# Reviewing a minibinder against alpha-ribazole phosphatase

The starting design is an 87-residue minibinder that meets its target, a bacterial alpha-ribazole phosphatase, with three helices. Every structure and binding outcome here comes from computation, not from experiment.

Target sequence: MMTRVILIRHGQTSWNVKKRYCGLTDLGLNAEGRRQAAKLSQRLREELIHKIYSSDRKRALQSAEIIFKGARIEKEGDLREMSFGIFEGQSFEEILRKHPLLYKKWLKRPFKVTIPGGESPMDFKKRIMRVFKKITLHNKGKTVAMVCHGGTISVILNHILKSEDFWKQIPASASLNIIEYKDSKVKIKLFNDTSHLPR

Starting design: MREEAVEEVTEFLNDLYQAAKFFFDEPPEEFVEFLRFVLKKSGVDDEVKVFVDEDDRLRVRYSKDGVVFSADELFELMVEFLNEEKE

Predicted complex (target, then binder):
Amino acid sequence: MMTRVILIRHGQTSWNVKKRYCGLTDLGLNAEGRRQAAKLSQRLREELIHKIYSSDRKRALQSAEIIFKGARIEKEGDLREMSFGIFEGQSFEEILRKHPLLYKKWLKRPFKVTIPGGESPMDFKKRIMRVFKKITLHNKGKTVAMVCHGGTISVILNHILKSEDFWKQIPASASLNIIEYKDSKVKIKLFNDTSHLPR
Amino acid sequence: MREEAVEEVTEFLNDLYQAAKFFFDEPPEEFVEFLRFVLKKSGVDDEVKVFVDEDDRLRVRYSKDGVVFSADELFELMVEFLNEEKE
């Protein structure tokens, strides 16, 4: 019995272009993000997918709606991106000017440093792992899709890899990532696949 | 030691570079050029090269006659130059 999990990072938003941290702010896809989602739809057209979950953020829902036209999408708020607290909506330049030492610490140890006003790394990992385990247990022997965020996917992949390399496991916008469970063993079958996107 | 200072700067810059990929769909070349610009404004860059290697890792190469800085020292220079850009 094999459980197949397809993890999708939502398509591009205007804050991706402007190099701004986006957590709780509920931006939708820009035009490029919509094109990316359409390319993912084509890429996945031959996949049999039994259940579709999405973060409750607009950018994730819009991606899921384009990728899985007409399918029922179940919203899961716990799939949300990290809450960035005082970094929300700011560029790396603005953060370097306003909070240089905090930013340096956080960049080095994003799984250990809490951004003021944001959620702790412990709470972030806990809610993601709780919802991920719930979804995979409810769908044993099936293929499920989860449309979510870069940080969300990084938490899941680092858990599987037994690592703490947050930045390394962040995939690109509209990337395809695949995990397979067989006989209680887990494999990452695909990471950061953007072959469906133009260069 | 000079080598340790270059390695510390490289680690910080690579951390920032990897975090910036959180936003980019495009190659990080503009980001690397931003870092070069900041280092030039500090008066340090004549002896230090910043580039992305074939394994997509940000590298800082210390020239044989260059000034040695700690990671913290270069970080403070970066902050100072960013603040001067607001003049």

Binder helix 1 runs from the target's Lys104 and Leu107, past Trp167 and Ile170, to Arg9, Lys19 and Tyr21. Helix 2 rests Phe31 and Phe34 on target Phe92. Helix 3 lies along target Glu93, Leu96 and Arg97, and its Asp72 forms a salt bridge with Lys104.

Each mutant is built on and compared with the reference, the best design so far. Substitutions always refer to the binder.

## F12G

F12G gives a predicted loss. Phe12, in helix 1, packs against target Lys104, whereas the glycine mutant cannot be placed with confidence. Removing the ring and loosening the helix could both contribute. The starting design remains the reference.

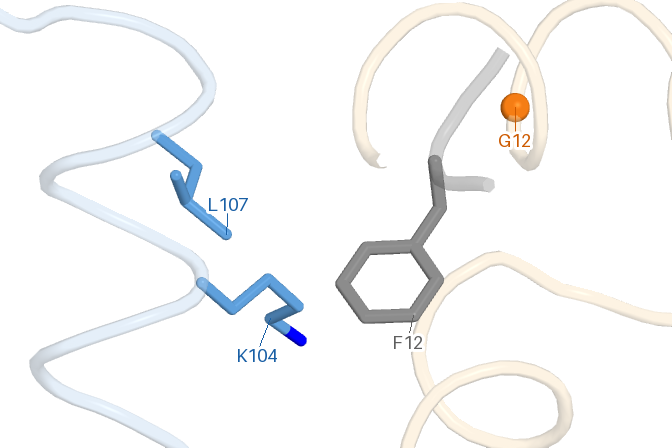
F12G beside target Lys104 and Leu107, with the old side chain in gray, the new one in orange and target residues in blue. Only one of the repeated predictions is pictured each time, with dashes for its possible hydrogen bonds; the text goes by what most predictions agree on, which may be fewer bonds.

## A20T+F22N+E26V

A20T+F22N+E26V yields a predicted gain and becomes the reference. In helix 1, Thr20 reaches target Phe92, which alanine does not steadily touch. Asn22 keeps the phenylalanine's backbone hydrogen bond to target Arg9 and its packing on Ile170, and its polar side chain can account for a new hydrogen bond to the Trp167 backbone. In the following loop, Val26 gains a contact with target Lys19.

Binder Glu30 also pairs with Lys19, and Asp25 bonds to the target's Ser173 backbone, while Phe75 leaves Lys104. No single substitution can be credited.

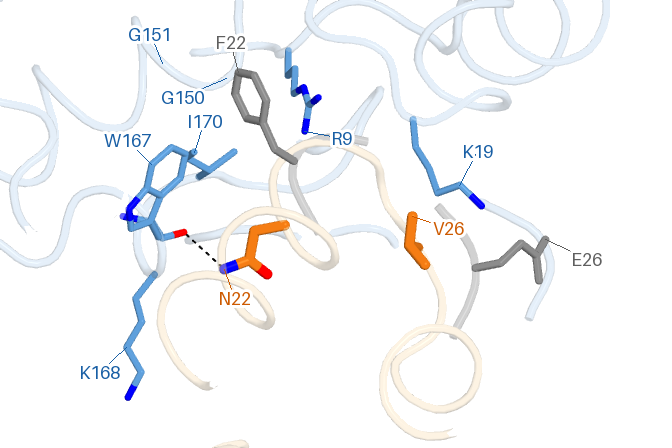
F22N and E26V with target Arg9, Lys19, Trp167, Lys168 and Ile170.

## L16V+F23L+E30D

The result of L16V+F23L+E30D is a predicted loss, so the reference stands. All three side chains shrink. In helix 1, Val16 trades target Tyr103 and Leu107 for Phe92. Leu23 retains target Tyr21 and the backbone bond to Arg9, but gives up Glu81, Phe84 and Ile170. In helix 2, Asp30 loses the salt bridge to target Lys19. Shorter reach is a plausible cause, though the decisive position is unclear.

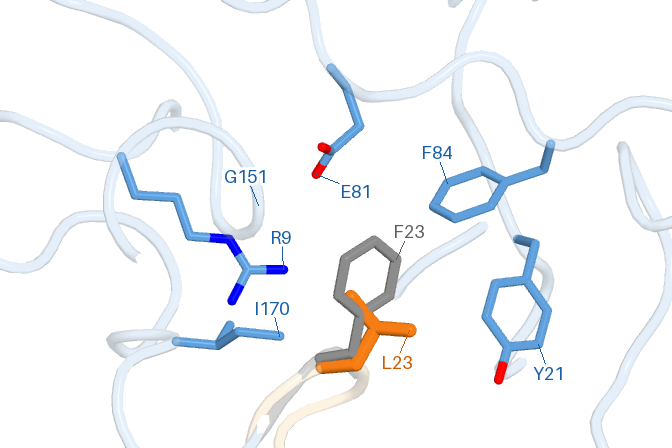
F23L with target Arg9, Tyr21, Glu81, Phe84 and Ile170.

## F75L

F75L produces a large predicted gain and is carried forward. In helix 3, Phe75 touches target Leu96 and Pro100. Leucine instead sits against Pro100 and Lys104, and binder Val79 now reaches Pro100 too. The smaller, branched side chain probably lets the helix settle better against proline's ring and lysine's hydrocarbon stem.

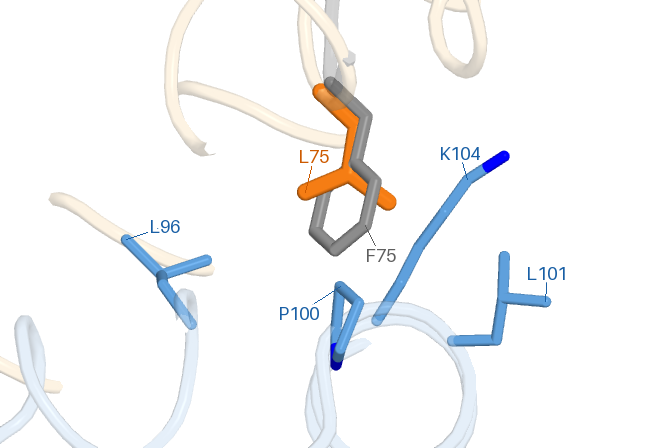
F75L with target Leu96, Pro100, Leu101 and Lys104.

## A19M

With A19M, predicted binding is essentially unchanged. Ala19 of helix 1 touches target Trp167, and methionine extends to Tyr21 and Leu107 as well. However, binder Asp25 loses its bond to the Ser173 backbone and Phe34 leaves Phe92, perhaps offsetting the added packing. Alanine stays.

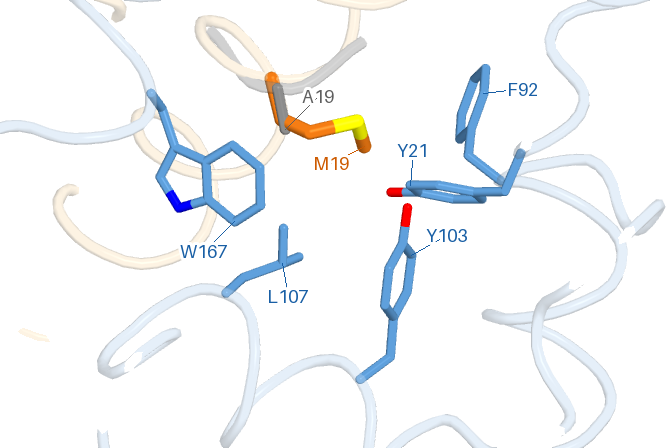
A19M with target Tyr21, Leu107 and Trp167.

## F23Q

F23Q makes no appreciable predicted difference and is not kept. Glutamine preserves the backbone bond to target Arg9 and the packing on Tyr21, but drops Glu81, Phe84, Trp167 and Ile170. The ring's broad contacts therefore appear dispensable, which cautions against blaming the L16V+F23L+E30D loss on their removal.

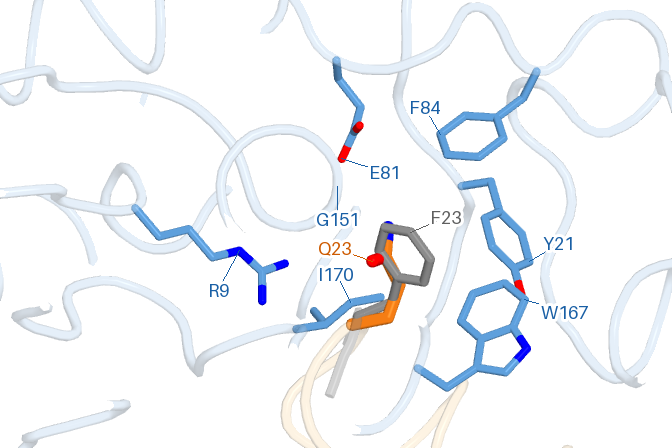
F23Q with target Arg9, Tyr21, Glu81, Phe84, Trp167 and Ile170.

## E11R+D25G+V26Q+L82N

E11R+D25G+V26Q+L82N leads to a predicted loss and is set aside. Arg11, in helix 1, packs on target Lys108 and bonds to its backbone. In the loop, Gly25 forfeits the hydrogen bonds to target Ser173, while Gln26 stays on Lys19. Binder Glu30 loses its salt bridge to that lysine.

In helix 3, Asn82 bonds to the target's Glu93 backbone but abandons leucine's packing on Leu96 and Arg97. The new hydrogen bonds may not repay the lost packing and polar contacts.

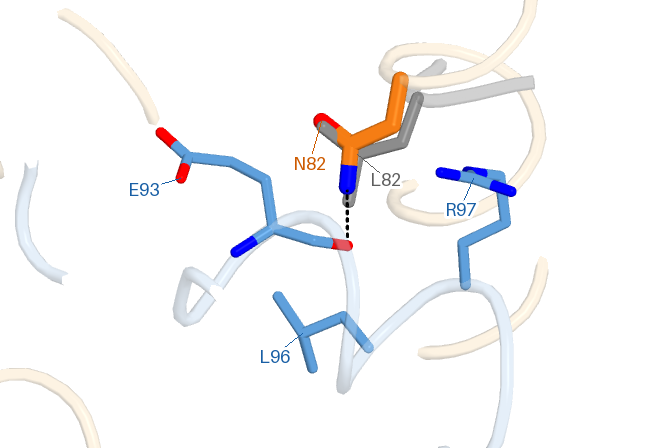
L82N with target Glu93, Leu96 and Arg97.

## D15L

D15L is neutral in the prediction. Asp15, in helix 1, already touches target Leu107, and leucine adds Lys108. A nonpolar side chain seems a natural match here, but the extra contact brings no clear benefit and the reference is unchanged.

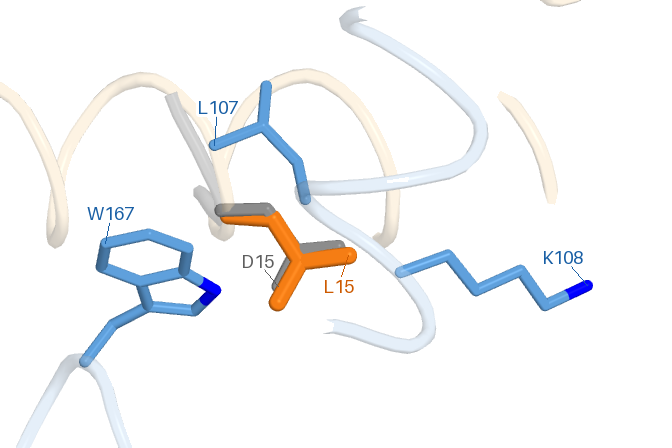
D15L with target Leu107, Lys108 and Trp167.

## D15L+Q18Y+F24L+D25G

A predicted gain makes D15L+Q18Y+F24L+D25G the new reference. Along helix 1, Leu15 again covers target Leu107 and Lys108. Tyr18 packs on Trp167 and Lys168, which glutamine only grazes, and Leu24 keeps phenylalanine's contacts with Lys19, Arg20 and Tyr21. Gly25 gives up target Ser173.

Elsewhere, binder Asn22 adds a bond to the Lys168 backbone, Val26 reaches Phe92 and Phe34 reaches Leu96, although Glu30 loses its salt bridge. A more flexible loop may help the binder settle. Since D15L alone is neutral, the benefit presumably needs at least one of the other substitutions.

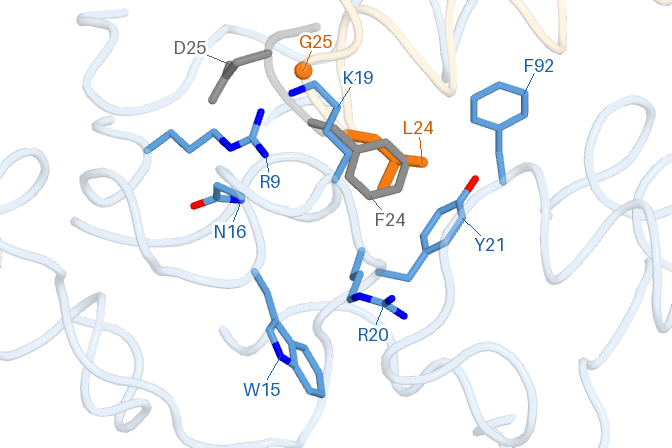
F24L and D25G with target Lys19, Arg20, Tyr21 and Phe92.

## A19S+N83D+K86A

A19S+N83D+K86A brings neither predicted gain nor loss, and is not adopted. Ser19 touches target Trp167 as alanine does. In helix 3, Asp83 adds a salt bridge to target Arg97, while Ala86 removes a nearby positive charge along with most of its packing on that arginine. The charges look better matched, but reduced packing and the loss of binder Asn22's bond to Lys168 may cancel the advantage.

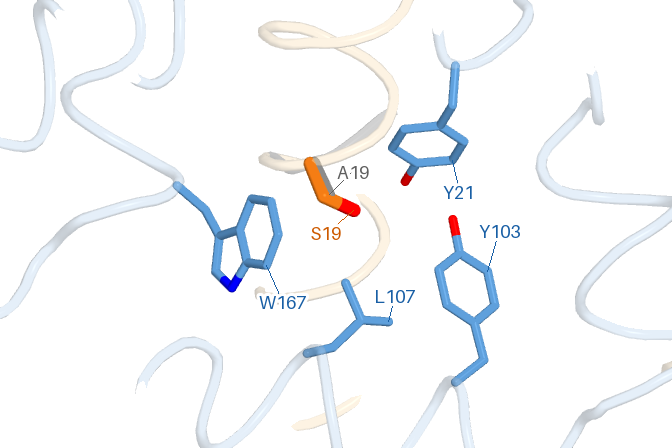
A19S with target Tyr21, Tyr103, Leu107 and Trp167.

## N22V+V26Y+K86Y

For N22V+V26Y+K86Y, the outcome is a predicted loss. Val22 keeps target Arg9 and Ile170, but has no polar side chain to bond to the Trp167 and Lys168 backbone. Tyr26 adds a hydrogen bond to target Glu93, and Tyr86 packs on Arg97 without lysine's repulsion.

Binder Tyr18 also leaves Trp167, Phe23 loses its backbone bond to Arg9, and Phe34 leaves Leu96. Weaker anchoring of helix 1 is a reasonable but unisolated explanation. The reference holds.

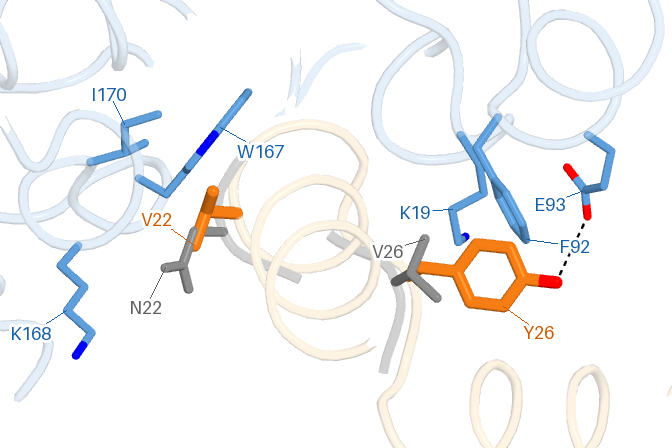
N22V and V26Y with target Lys19, Phe92, Glu93, Trp167 and Lys168.

## A19S+T20A+L82A

A19S+T20A+L82A incurs a predicted loss and is dropped. Ser19 stays on target Trp167, but Ala20 only brushes Phe92, and Ala82 retains Arg97 while losing Glu93 and Leu96. Binder Glu11's salt bridge to Lys108 also disappears. Because A19S features in an earlier neutral mutant, thinner packing at positions 20 and 82 is the likelier cause.

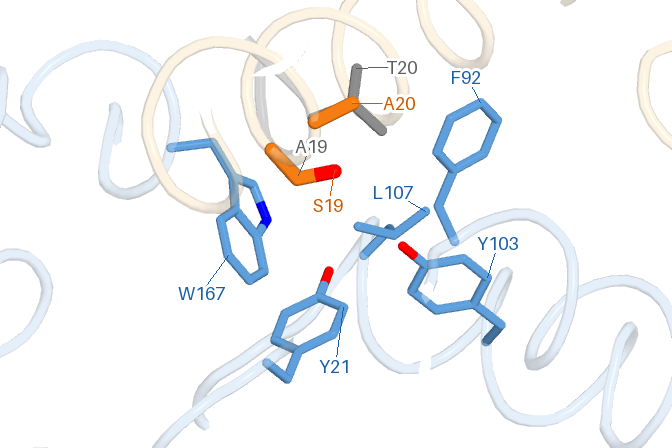
A19S and T20A with target Tyr21, Phe92 and Trp167.

## Y18A

Y18A leaves the prediction about level. Alanine still touches target Trp167, though the packing on Lys168 goes, as does binder Asn22's bond to that residue's backbone. Neither contact seems essential. Tyr18 remains in the reference.

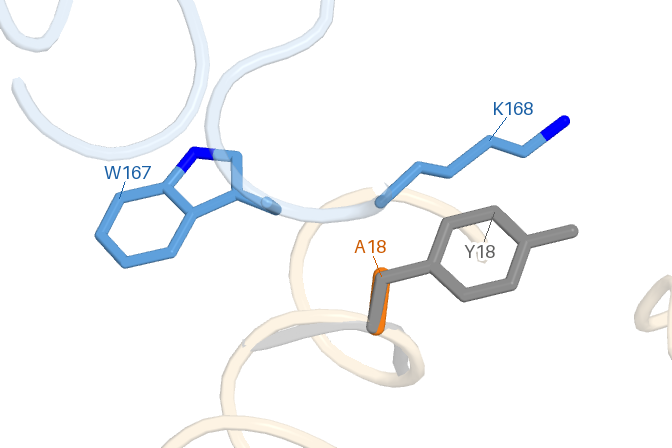
Y18A with target Trp167 and Lys168.

## M78F

No clear predicted change follows M78F. Both side chains pack from helix 3 onto target Leu96, and binder Ala71 picks up Lys104. The site apparently accepts either nonpolar shape, and methionine is retained.

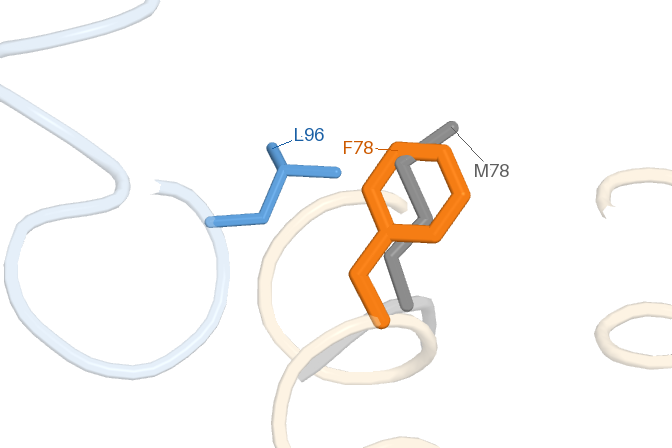
M78F with target Leu96.

## A19D

A19D is predicted to match the reference, without replacing it. Aspartate keeps target Trp167, packs on Tyr21 and Leu107, and hydrogen bonds to Tyr21 and Tyr103. Those bonds may just repay the cost of drawing a charge out of water. As with methionine, more contacts bring no advantage.

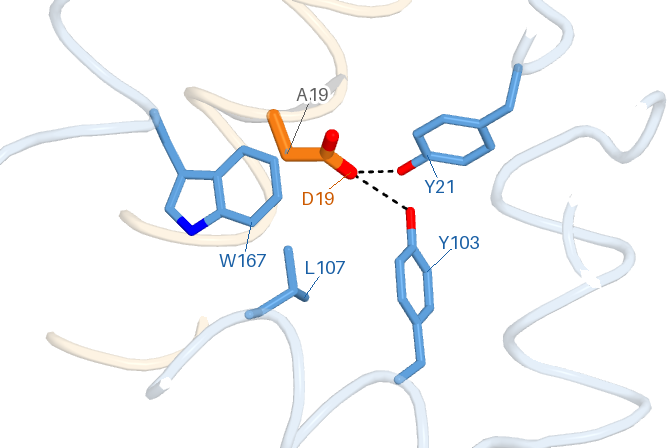
A19D with target Tyr21, Tyr103, Leu107 and Trp167.

## Y18F+P27D+V79P

Y18F+P27D+V79P suffers a large predicted loss and is not kept. Phe18 preserves the packing on target Trp167 and Lys168, Asp27 loses the loop proline's faint touch on Lys19, and Pro79 still meets Pro100. Elsewhere, binder Glu11 loses Lys108, Asn22 loses Lys168, Leu82 leaves Glu93, and Arg57 approaches the like-charged Lys168.

The substituted residues' own contacts hardly explain so large a drop. Proline, which cannot donate a backbone hydrogen bond, may distort helix 3, but it is not tested alone.

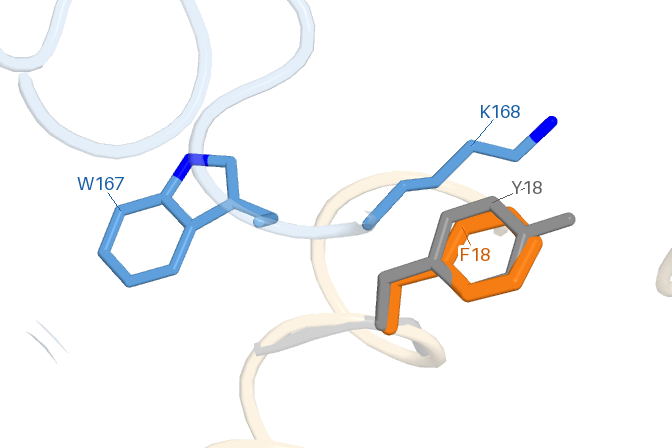
Y18F with target Trp167 and Lys168.

## The final design

The best design carries A20T+F22N+E26V, F75L and D15L+Q18Y+F24L+D25G. It shows a large predicted gain over the start, with a confidently modelled interface.

Final design: MREEAVEEVTEFLNLLYYATKNFLGVPPEEFVEFLRFVLKKSGVDDEVKVFVDEDDRLRVRYSKDGVVFSADELLELMVEFLNEEKE

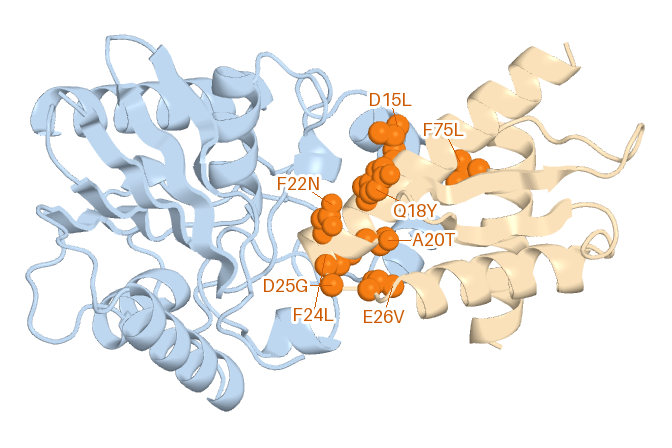
The final complex, with the target in pale blue, the binder in pale orange and side chains that differ from the start as orange spheres.

## What the target wants

The predictions favor well-fitted nonpolar packing along the target's Phe92 to Leu107 stretch. The clearest case is binder Leu75, which meets Pro100, Leu101 and Lys104 and outperforms phenylalanine. They also favor keeping Phe12 against Lys104. On evidence from combined substitutions, they support Leu16 at Tyr103 and Leu107, Thr20 at Phe92, and Leu82 at Leu96. Binder Phe31 and Phe34 also cover Phe92, and Asp72 pairs with Lys104, but these positions are untested.

At the end of helix 1, the favored arrangement has binder positions 22 and 23 bonding through their backbone to target Arg9, Asn22 bonding to the Trp167 backbone, and Leu24 and Val26 against Lys19.

Binder positions 15, 18, 19, 23 and 78 tolerate the single substitutions tried, with no predicted reward for extra contacts. The predictions argue against glycine at 12 and, less directly, against proline within helix 3, a small or polar residue at 82, and removing the polar side chain at 22.